# A nanobody at the strands and loops of a copper-binding protein

How does a nanobody hold a surface that mixes greasy side chains, charged groups and exposed backbone? Nonpolar patches need close-fitting cover, while polar groups that give up water need new partners. The target here, a copper-binding protein from a Betaproteobacteria bacterium, poses both problems at one site.

Target sequence: MEMKGVGADKKSEAQSHKGIGTVKKIDPASGKVTIAHGPIATMKWPAMNMTFTVKDKALLGKFSQDKKVEFEFVEQGSDYLITSVK

Starting nanobody: QVQLQESGGGLVQPGGSLRLSCAASGSISKAYFWGWYRQDPGKGRELVALILKSGQEAYAGSVKGRFTISRDNAKNTVYLEMSSLKPEDTAVYYCNARLILRGSGTVTFWGQGTQVTVSS

The predicted pose of the binder on its target:
């Protein structure tokens, strides 16, 4: 069994980031939403298409194809988890 | 400890191509994020392309279709293939890797940067 980087390497504070973009794809089965977003300065991200994870099914239901959204997310390892949308 | 060393920058004419390499002197396979950033004159450092442990790639809109990020874990190397280069691509390009290290949490490593100059 390979040693996991668990325990002492977790930083529980995930900085929240805000984005604005247009929903390009929704995969309800996997909880993935692809958003063509504008620049996100706190991530040093330019405008690009990025796939985010939405774990909360009620939150996922607020996304629609081609809808412009304002969203918040946190970085958690290789996942970018959406925590709110309007 | 991971050290990143970029190579492949230089002077090129518009429409030209370059391949940037980022060699790691440690296990880059433990990284969950690999990225190329660039620093434009008068701006902060900005992401150009990323590749995640999951295999997801993403690109700045200004380079999508012209740049390709890839990695070769056997060689501990990340690449940026740049084609159809434009004067606005002129910048210092930095390689970046992010790892989760036991006892330290998330740790970010940067290369020293390599200059790309596209002269019109």
């Amino acid at each position: 069994m390979e040693m996991k980087g668990v325990g002492a390497d977790k930083k529980s504070e995930a900085q929240s980031h805000k984005g604005i973009g247009t929903v390009k794809k929704i995969d309800p089965a996997s909880g993935k939403v692809t958003i063509a977003h504008g620049p996100i300065a706190t991530m040093k991200w330019p405008a690009m298409n990025m796939t985010f994870t939405v774990k909360d099914k009620a939150l996922l239901g607020k996304f629609s194809q081609d809808k412009k959204v304002e969203f918040e997310f946190v970085e958690q390892g290789s996942d970018y988890l959406i925590t709110s949308v309007k | 400890q991971v050290q990143l060393q970029e190579s492949g920058g230089g002077l090129v004419q518009p429409g030209g191509s370059l391949r940037l390499s980022c060699a790691a002197s440690g296990s880059i396979s433990k990284a969950y994020f690999w990225g190329w950033y660039r620093q434009d004159p008068g701006k902060g450092r900005e992401l150009v392309a990323l590749i995640l442990k999951s295999g997801q790639e993403a690109y700045a809109g200004s380079v999508k279709g012209r740049f390709t990020i890839s990695r070769d874990n056997a060689k501990n190397t990340v690449y940026l293939e740049m084609s159809s280069l434009k004067p606005e691509d002129t910048a210092v390009y930095y390689c970046n890797a992010r790892l989760i290290l036991r006892g330290s949490g998330t740790v970010t490593f940067w290369g020293q940067g390599t200059q790309v100059t596209v002269s019109s």

All structures and binding effects below are computed, and none has been tested experimentally. Numbering runs sequentially along each chain, without an antibody numbering scheme.

In the starting model, the binder's framework and CDR2 lie along target residues K44 to T51, including the nonpolar W45, M48 and M50. Binder Y32 in CDR1 meets the target's G77–S78 loop, and binder R98 in CDR3 forms a salt bridge with target E75. Each variant is compared with the parent, the best design so far.

## E57->I

Swapped into the parent, E57->I is predicted to boost binding. Neither side chain at this CDR2 position makes steady contact with the target, although binder Y37 now meets target K44 and binder L52 meets target S78. Isoleucine removes a charge and favors extended backbone, so the benefit may be indirect. The edit is kept.

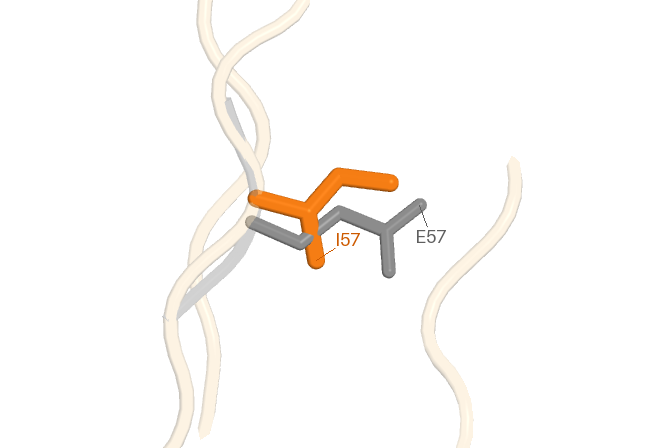
E57->I, with no target residue near enough to draw; close-ups show the old side chain in gray, the new in orange and target residues in blue. These views use one predicted model apiece and draw its polar contacts as dashes; the description keeps to bonds found in a majority of the models.

## T106->R

The expected effect of T106->R on affinity is negligible. The CDR3 threonine has no steady partner, whereas arginine reaches target E75 and hydrogen-bonds to the backbone of target G77. However, the pose shifts, parting binder Y32 from target G77 and binder L52 from target S78. Gains and losses plausibly cancel, and the parent stays.

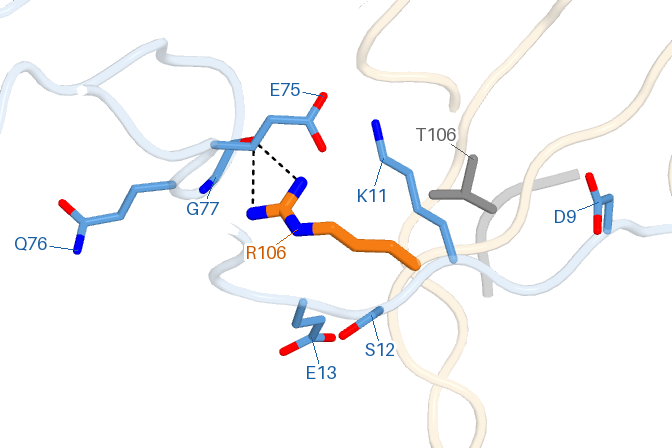
T106->R near target K11, E75, Q76 and G77.

## A58->G

As a result of A58->G, predicted affinity falls sharply. The CDR2 alanine only grazes target N49 and M50, yet with glycine no reliable binding pose emerges. Such light contact hardly explains the loss; added backbone flexibility may be costly in this parent. The edit is not kept.

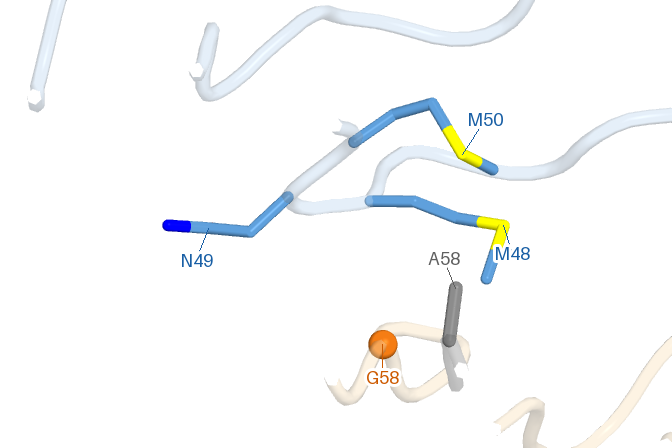
A58->G beside target M48, N49 and M50, with the variant laid onto the earlier pose.

## I28->T + K53->S

The I28->T + K53->S variant shows improved binding in the model. Binder position 28, in CDR1, has no steady target contact before or after. In CDR2, the shorter, uncharged S53 brushes target S78, where lysine had no steady partner. These contacts explain little, and neither edit can be credited alone. Both enter the parent.

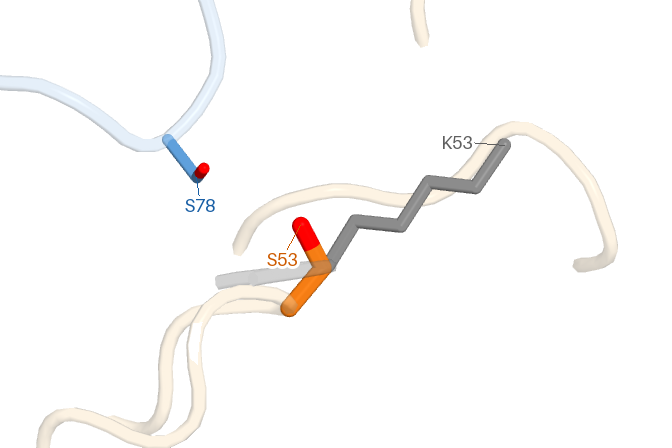
K53->S beside target S78.

## F33->Q

Carrying F33->Q, the binder is expected to attach about as firmly as before. The CDR1 phenylalanine skims target Y80, and glutamine hydrogen-bonds to it. Binder A58 replaces binder Q56 against target M50, and binder R98 comes near the like-charged target K11. A new hydrogen bond may bring little when it only replaces one to water. The parent is unchanged.

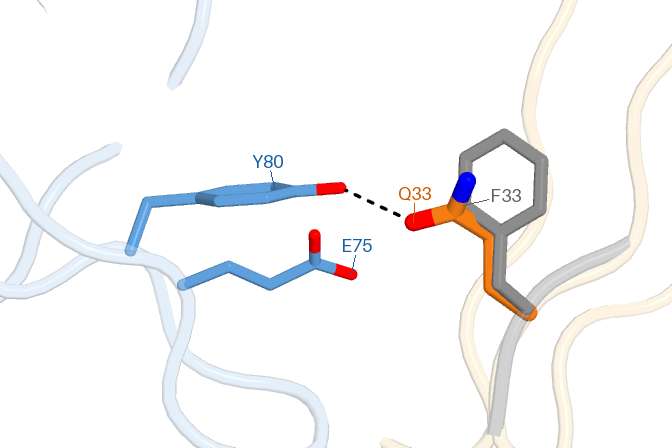
F33->Q near target E75 and Y80, with the old binder laid onto the new pose.

## S104->F

Introducing S104->F leaves predicted binding essentially unaltered. The CDR3 serine has no steady contact, while phenylalanine rests against target M3 in a shifted pose. Ring and methionine are chemically compatible, but this contact outside the main site appears to add little. The edit is dropped.

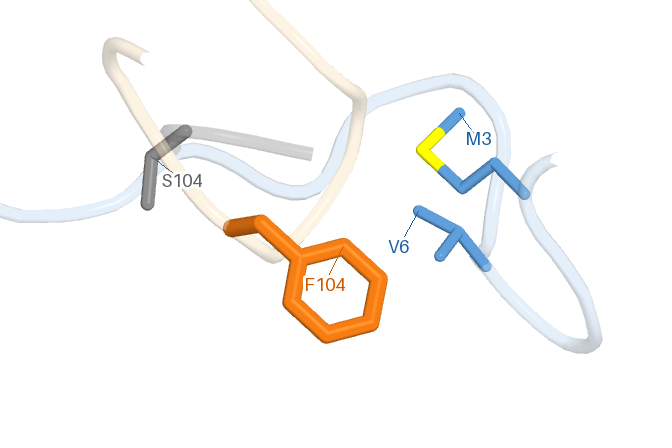
S104->F near target M3 and V6, with the old binder laid onto the new pose.

## Y32->N + F33->Q

The predicted effect of Y32->N + F33->Q is detrimental. Binder Y32 hydrogen-bonds to target E75 and covers E75, G77 and S78; the smaller asparagine keeps only G77 and S78. Binder Q33 again bonds to target Y80. Binder W110 gains target G7, but binder Y37 and L52 lose target K44 and S78. Since F33->Q alone is neutral in this parent, losing the tyrosine is the likelier cause. Neither edit is kept.

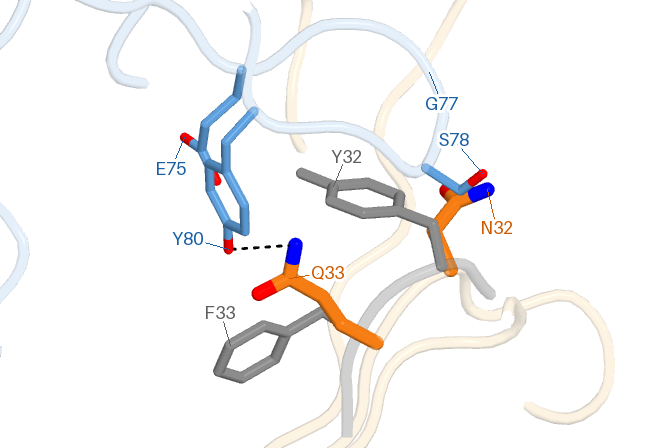
Y32->N + F33->Q near target E75, G77, S78 and Y80, with the old binder laid onto the new pose.

## Y32->N + R98->S

With Y32->N + R98->S, computed affinity drops steeply. The edits remove both the tyrosine that hydrogen-bonds to target E75 and the arginine that pairs with its charge, and the model finds no dependable pose. Short, neutral side chains probably cannot serve that carboxylate as well, though the blame cannot be divided here. The parent stands.

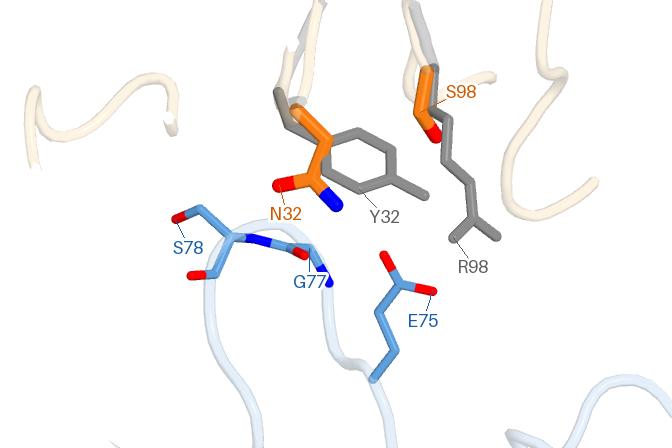
Y32->N + R98->S near target E75, G77 and S78, with the variant laid onto the earlier pose.

## Y32->W + S54->T

The Y32->W + S54->T variant shows stronger modeled binding. Tryptophan gives up the hydrogen bond to target E75 and the contact with G77, but its broader ring spans target E75, S78 and Y80. Binder position 54, in CDR2, grazes target S78 as either residue, and binder L52 loses S78. Wider aromatic cover is a plausible explanation, though this pair alone cannot establish it. Both edits are carried forward.

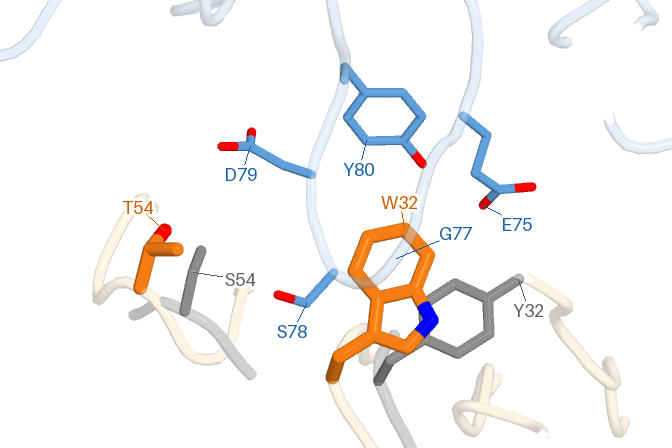
Y32->W + S54->T beside target E75 and the G77–Y80 segment.

## Q56->N

Carrying Q56->N, the binder is predicted to attach less firmly. The CDR2 glutamine lies against target M50 and T51 and hydrogen-bonds to the T51 backbone. Asparagine, one methylene shorter, keeps the bond but loses the packing. In this pose, a new contact between binder A58 and target M48 apparently cannot compensate. Glutamine stays.

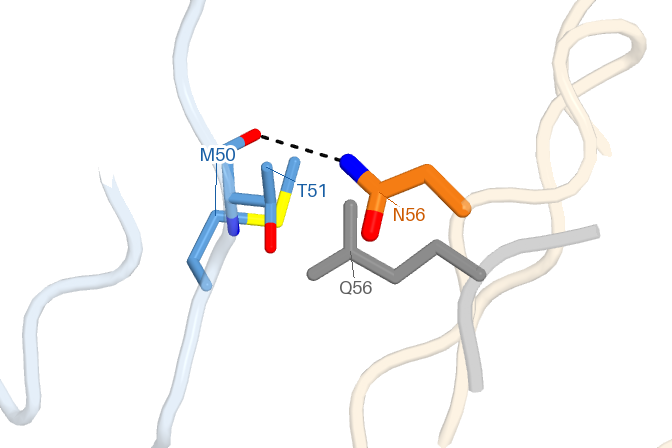
Q56->N beside target M50 and T51.

## T54->S

Swapped into the parent, T54->S boosts predicted binding. Threonine brushes target S78 and the restored serine has no steady contact, so contacts do not explain the gain. The reversion is kept. Tryptophan is now all that remains of the Y32->W + S54->T pair, so that earlier improvement can be credited to binder W32.

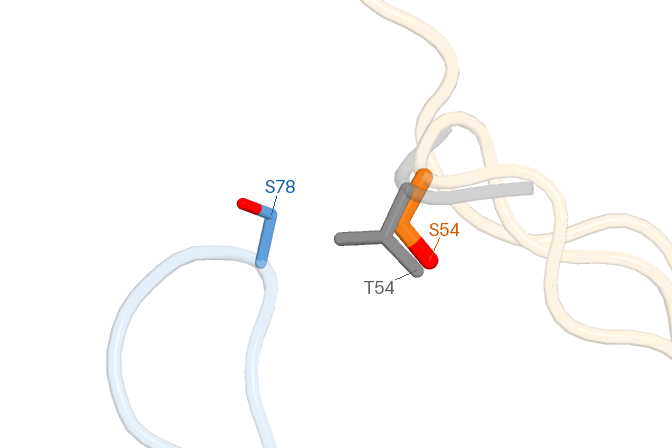
T54->S beside target S78.

## Q56->N with S54 restored

The expected effect of Q56->N in this parent is again detrimental. Asparagine still bonds to the backbone of target T51 while losing glutamine's packing against M50 and T51. Binder L50 gains target W45 and binder A58 gains target M48, but the shorter reach seems to matter more in this pose. The edit is set aside.

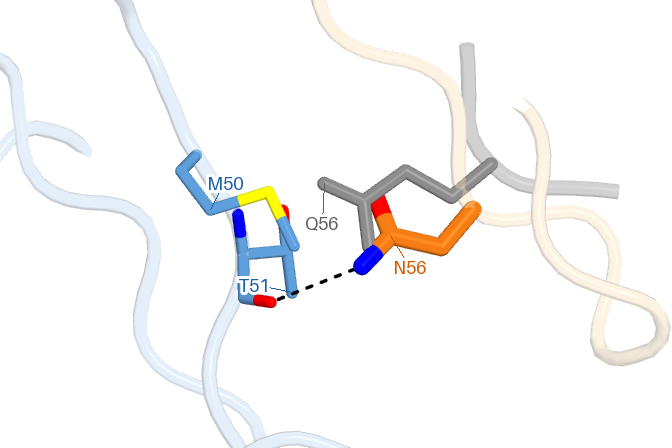
Q56->N in the S54 parent, beside target M50 and T51.

## W32->N

As a result of W32->N, predicted affinity decreases greatly. The ring's contacts with target E75, S78 and Y80 give way to contact with G77 alone, and the pose shifts. This single edit supports the inference that binder position 32 needs a broad aromatic surface, which a small amide cannot supply. Tryptophan stays.

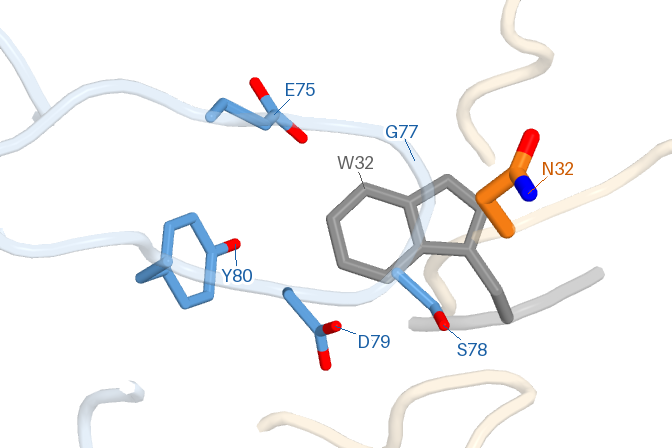
W32->N beside target E75 and the G77–Y80 segment.

## L52->Y

The L52->Y variant shows much weaker predicted binding. The CDR2 leucine lightly touches target M50 and Y80, and tyrosine yields no trustworthy pose. Light contact need not mean spare room: a longer, rigid ring may not fit between these residues. Leucine is retained.

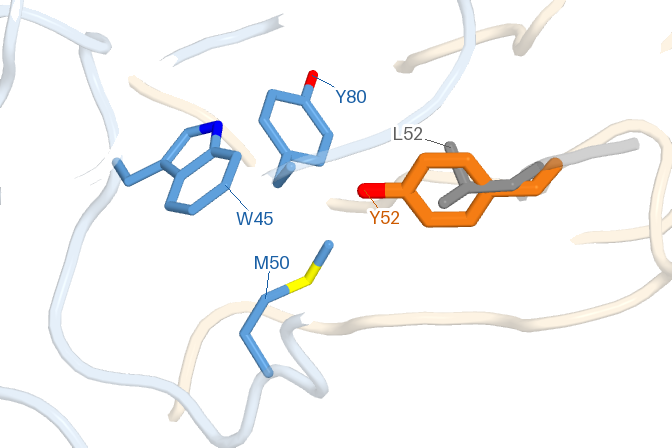
L52->Y near target W45, M50 and Y80, with the variant laid onto the earlier pose.

## R98->Y

Carrying R98->Y, the binder is expected to attach far less firmly. Tyrosine cannot reproduce the salt bridge to target E75, and the model cannot place the binder with confidence. Together with the variant containing R98->S, this suggests that E75 needs a positive partner. Arginine stays.

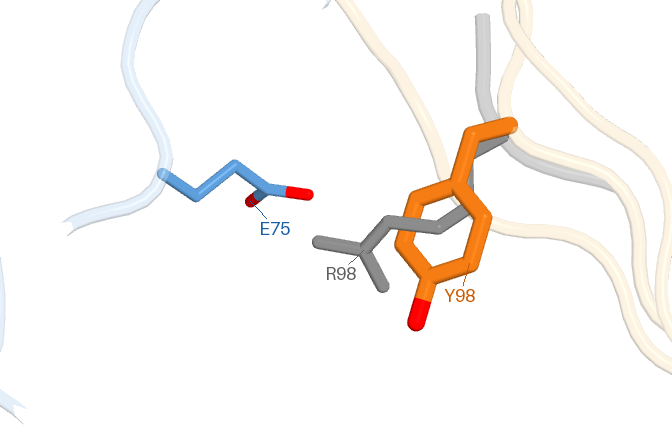
R98->Y beside target E75, with the variant laid onto the earlier pose.

## Q56->N + A58->G + T106->R

Swapped in together, Q56->N + A58->G + T106->R boost predicted binding. The pose shifts. Where binder Q56 met target M50 and T51, N56 hydrogen-bonds to target K32, T53 and D79 and lies against K32 and T51. Binder G58 skims target M48 as well as the N49 and M50 that alanine grazed. Binder position 106 goes from brushing target E75 and G77 to a salt bridge with E75 and a hydrogen bond to the G77 backbone.

Nearby, binder S54 bonds to target K32 and D79, and binder I57 pairs backbone to backbone with target T51. In exchange, binder E46 and A60 leave target P46, and binder L47 loses its backbone bond to target K44.

In earlier parents, these edits were individually harmful or neutral. Together, the smaller CDR2 residues may let the binder settle against the target strand while arginine holds E75, but no edit can be singled out. All three are kept.

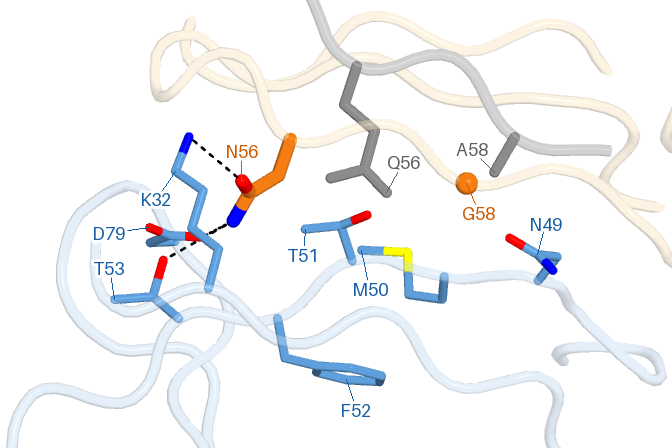
Q56->N and A58->G near target K32, N49–T53 and D79.

## The resulting design

That variant is the overall best, with a confidently modeled interface and far better predicted binding than the start. It carries I28->T + Y32->W + K53->S + Q56->N + E57->I + A58->G + T106->R.

Final nanobody: QVQLQESGGGLVQPGGSLRLSCAASGSTSKAWFWGWYRQDPGKGRELVALILSSGNIGYAGSVKGRFTISRDNAKNTVYLEMSSLKPEDTAVYYCNARLILRGSGRVTFWGQGTQVTVSS

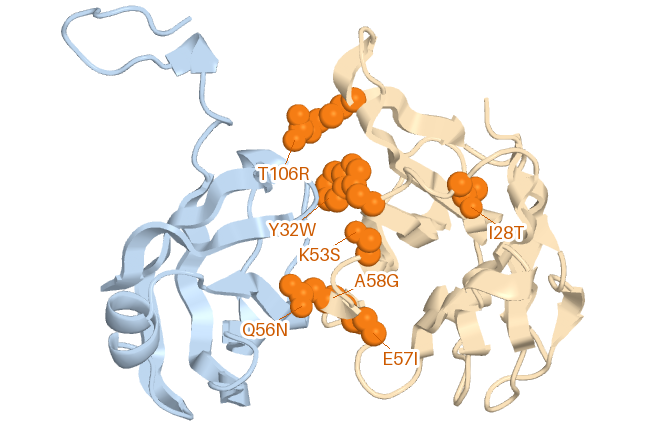
The whole final complex, with the target in pale blue, the binder in pale orange and side chains that differ from the start as orange spheres.

## What this target wants

The predictions favor a large aromatic at binder position 32, preferably tryptophan, across target E75, S78 and Y80. They also favor an arginine paired with target E75. Binder R98 fills that role for most of the series, and R106 forms the salt bridge in the final pose, where replacing R98 is untested.

In the final model, binder leucines 47 and 50 cover target W45, M48 and M50, and L52 lies against target D79 and Y80. Binder I57, Y59 and G61 make backbone hydrogen bonds to target T51, N49 and A47. The small polar S54 and N56 of the binder engage target K32 and D79, with N56 also reaching T53.

The predictions argue against a small amide at binder position 32, tyrosine at 52, threonine at 54, and leaving target E75 without a positive partner. They favor binder N56 and G58 only in combination, alongside R106, so avoid introducing either alone.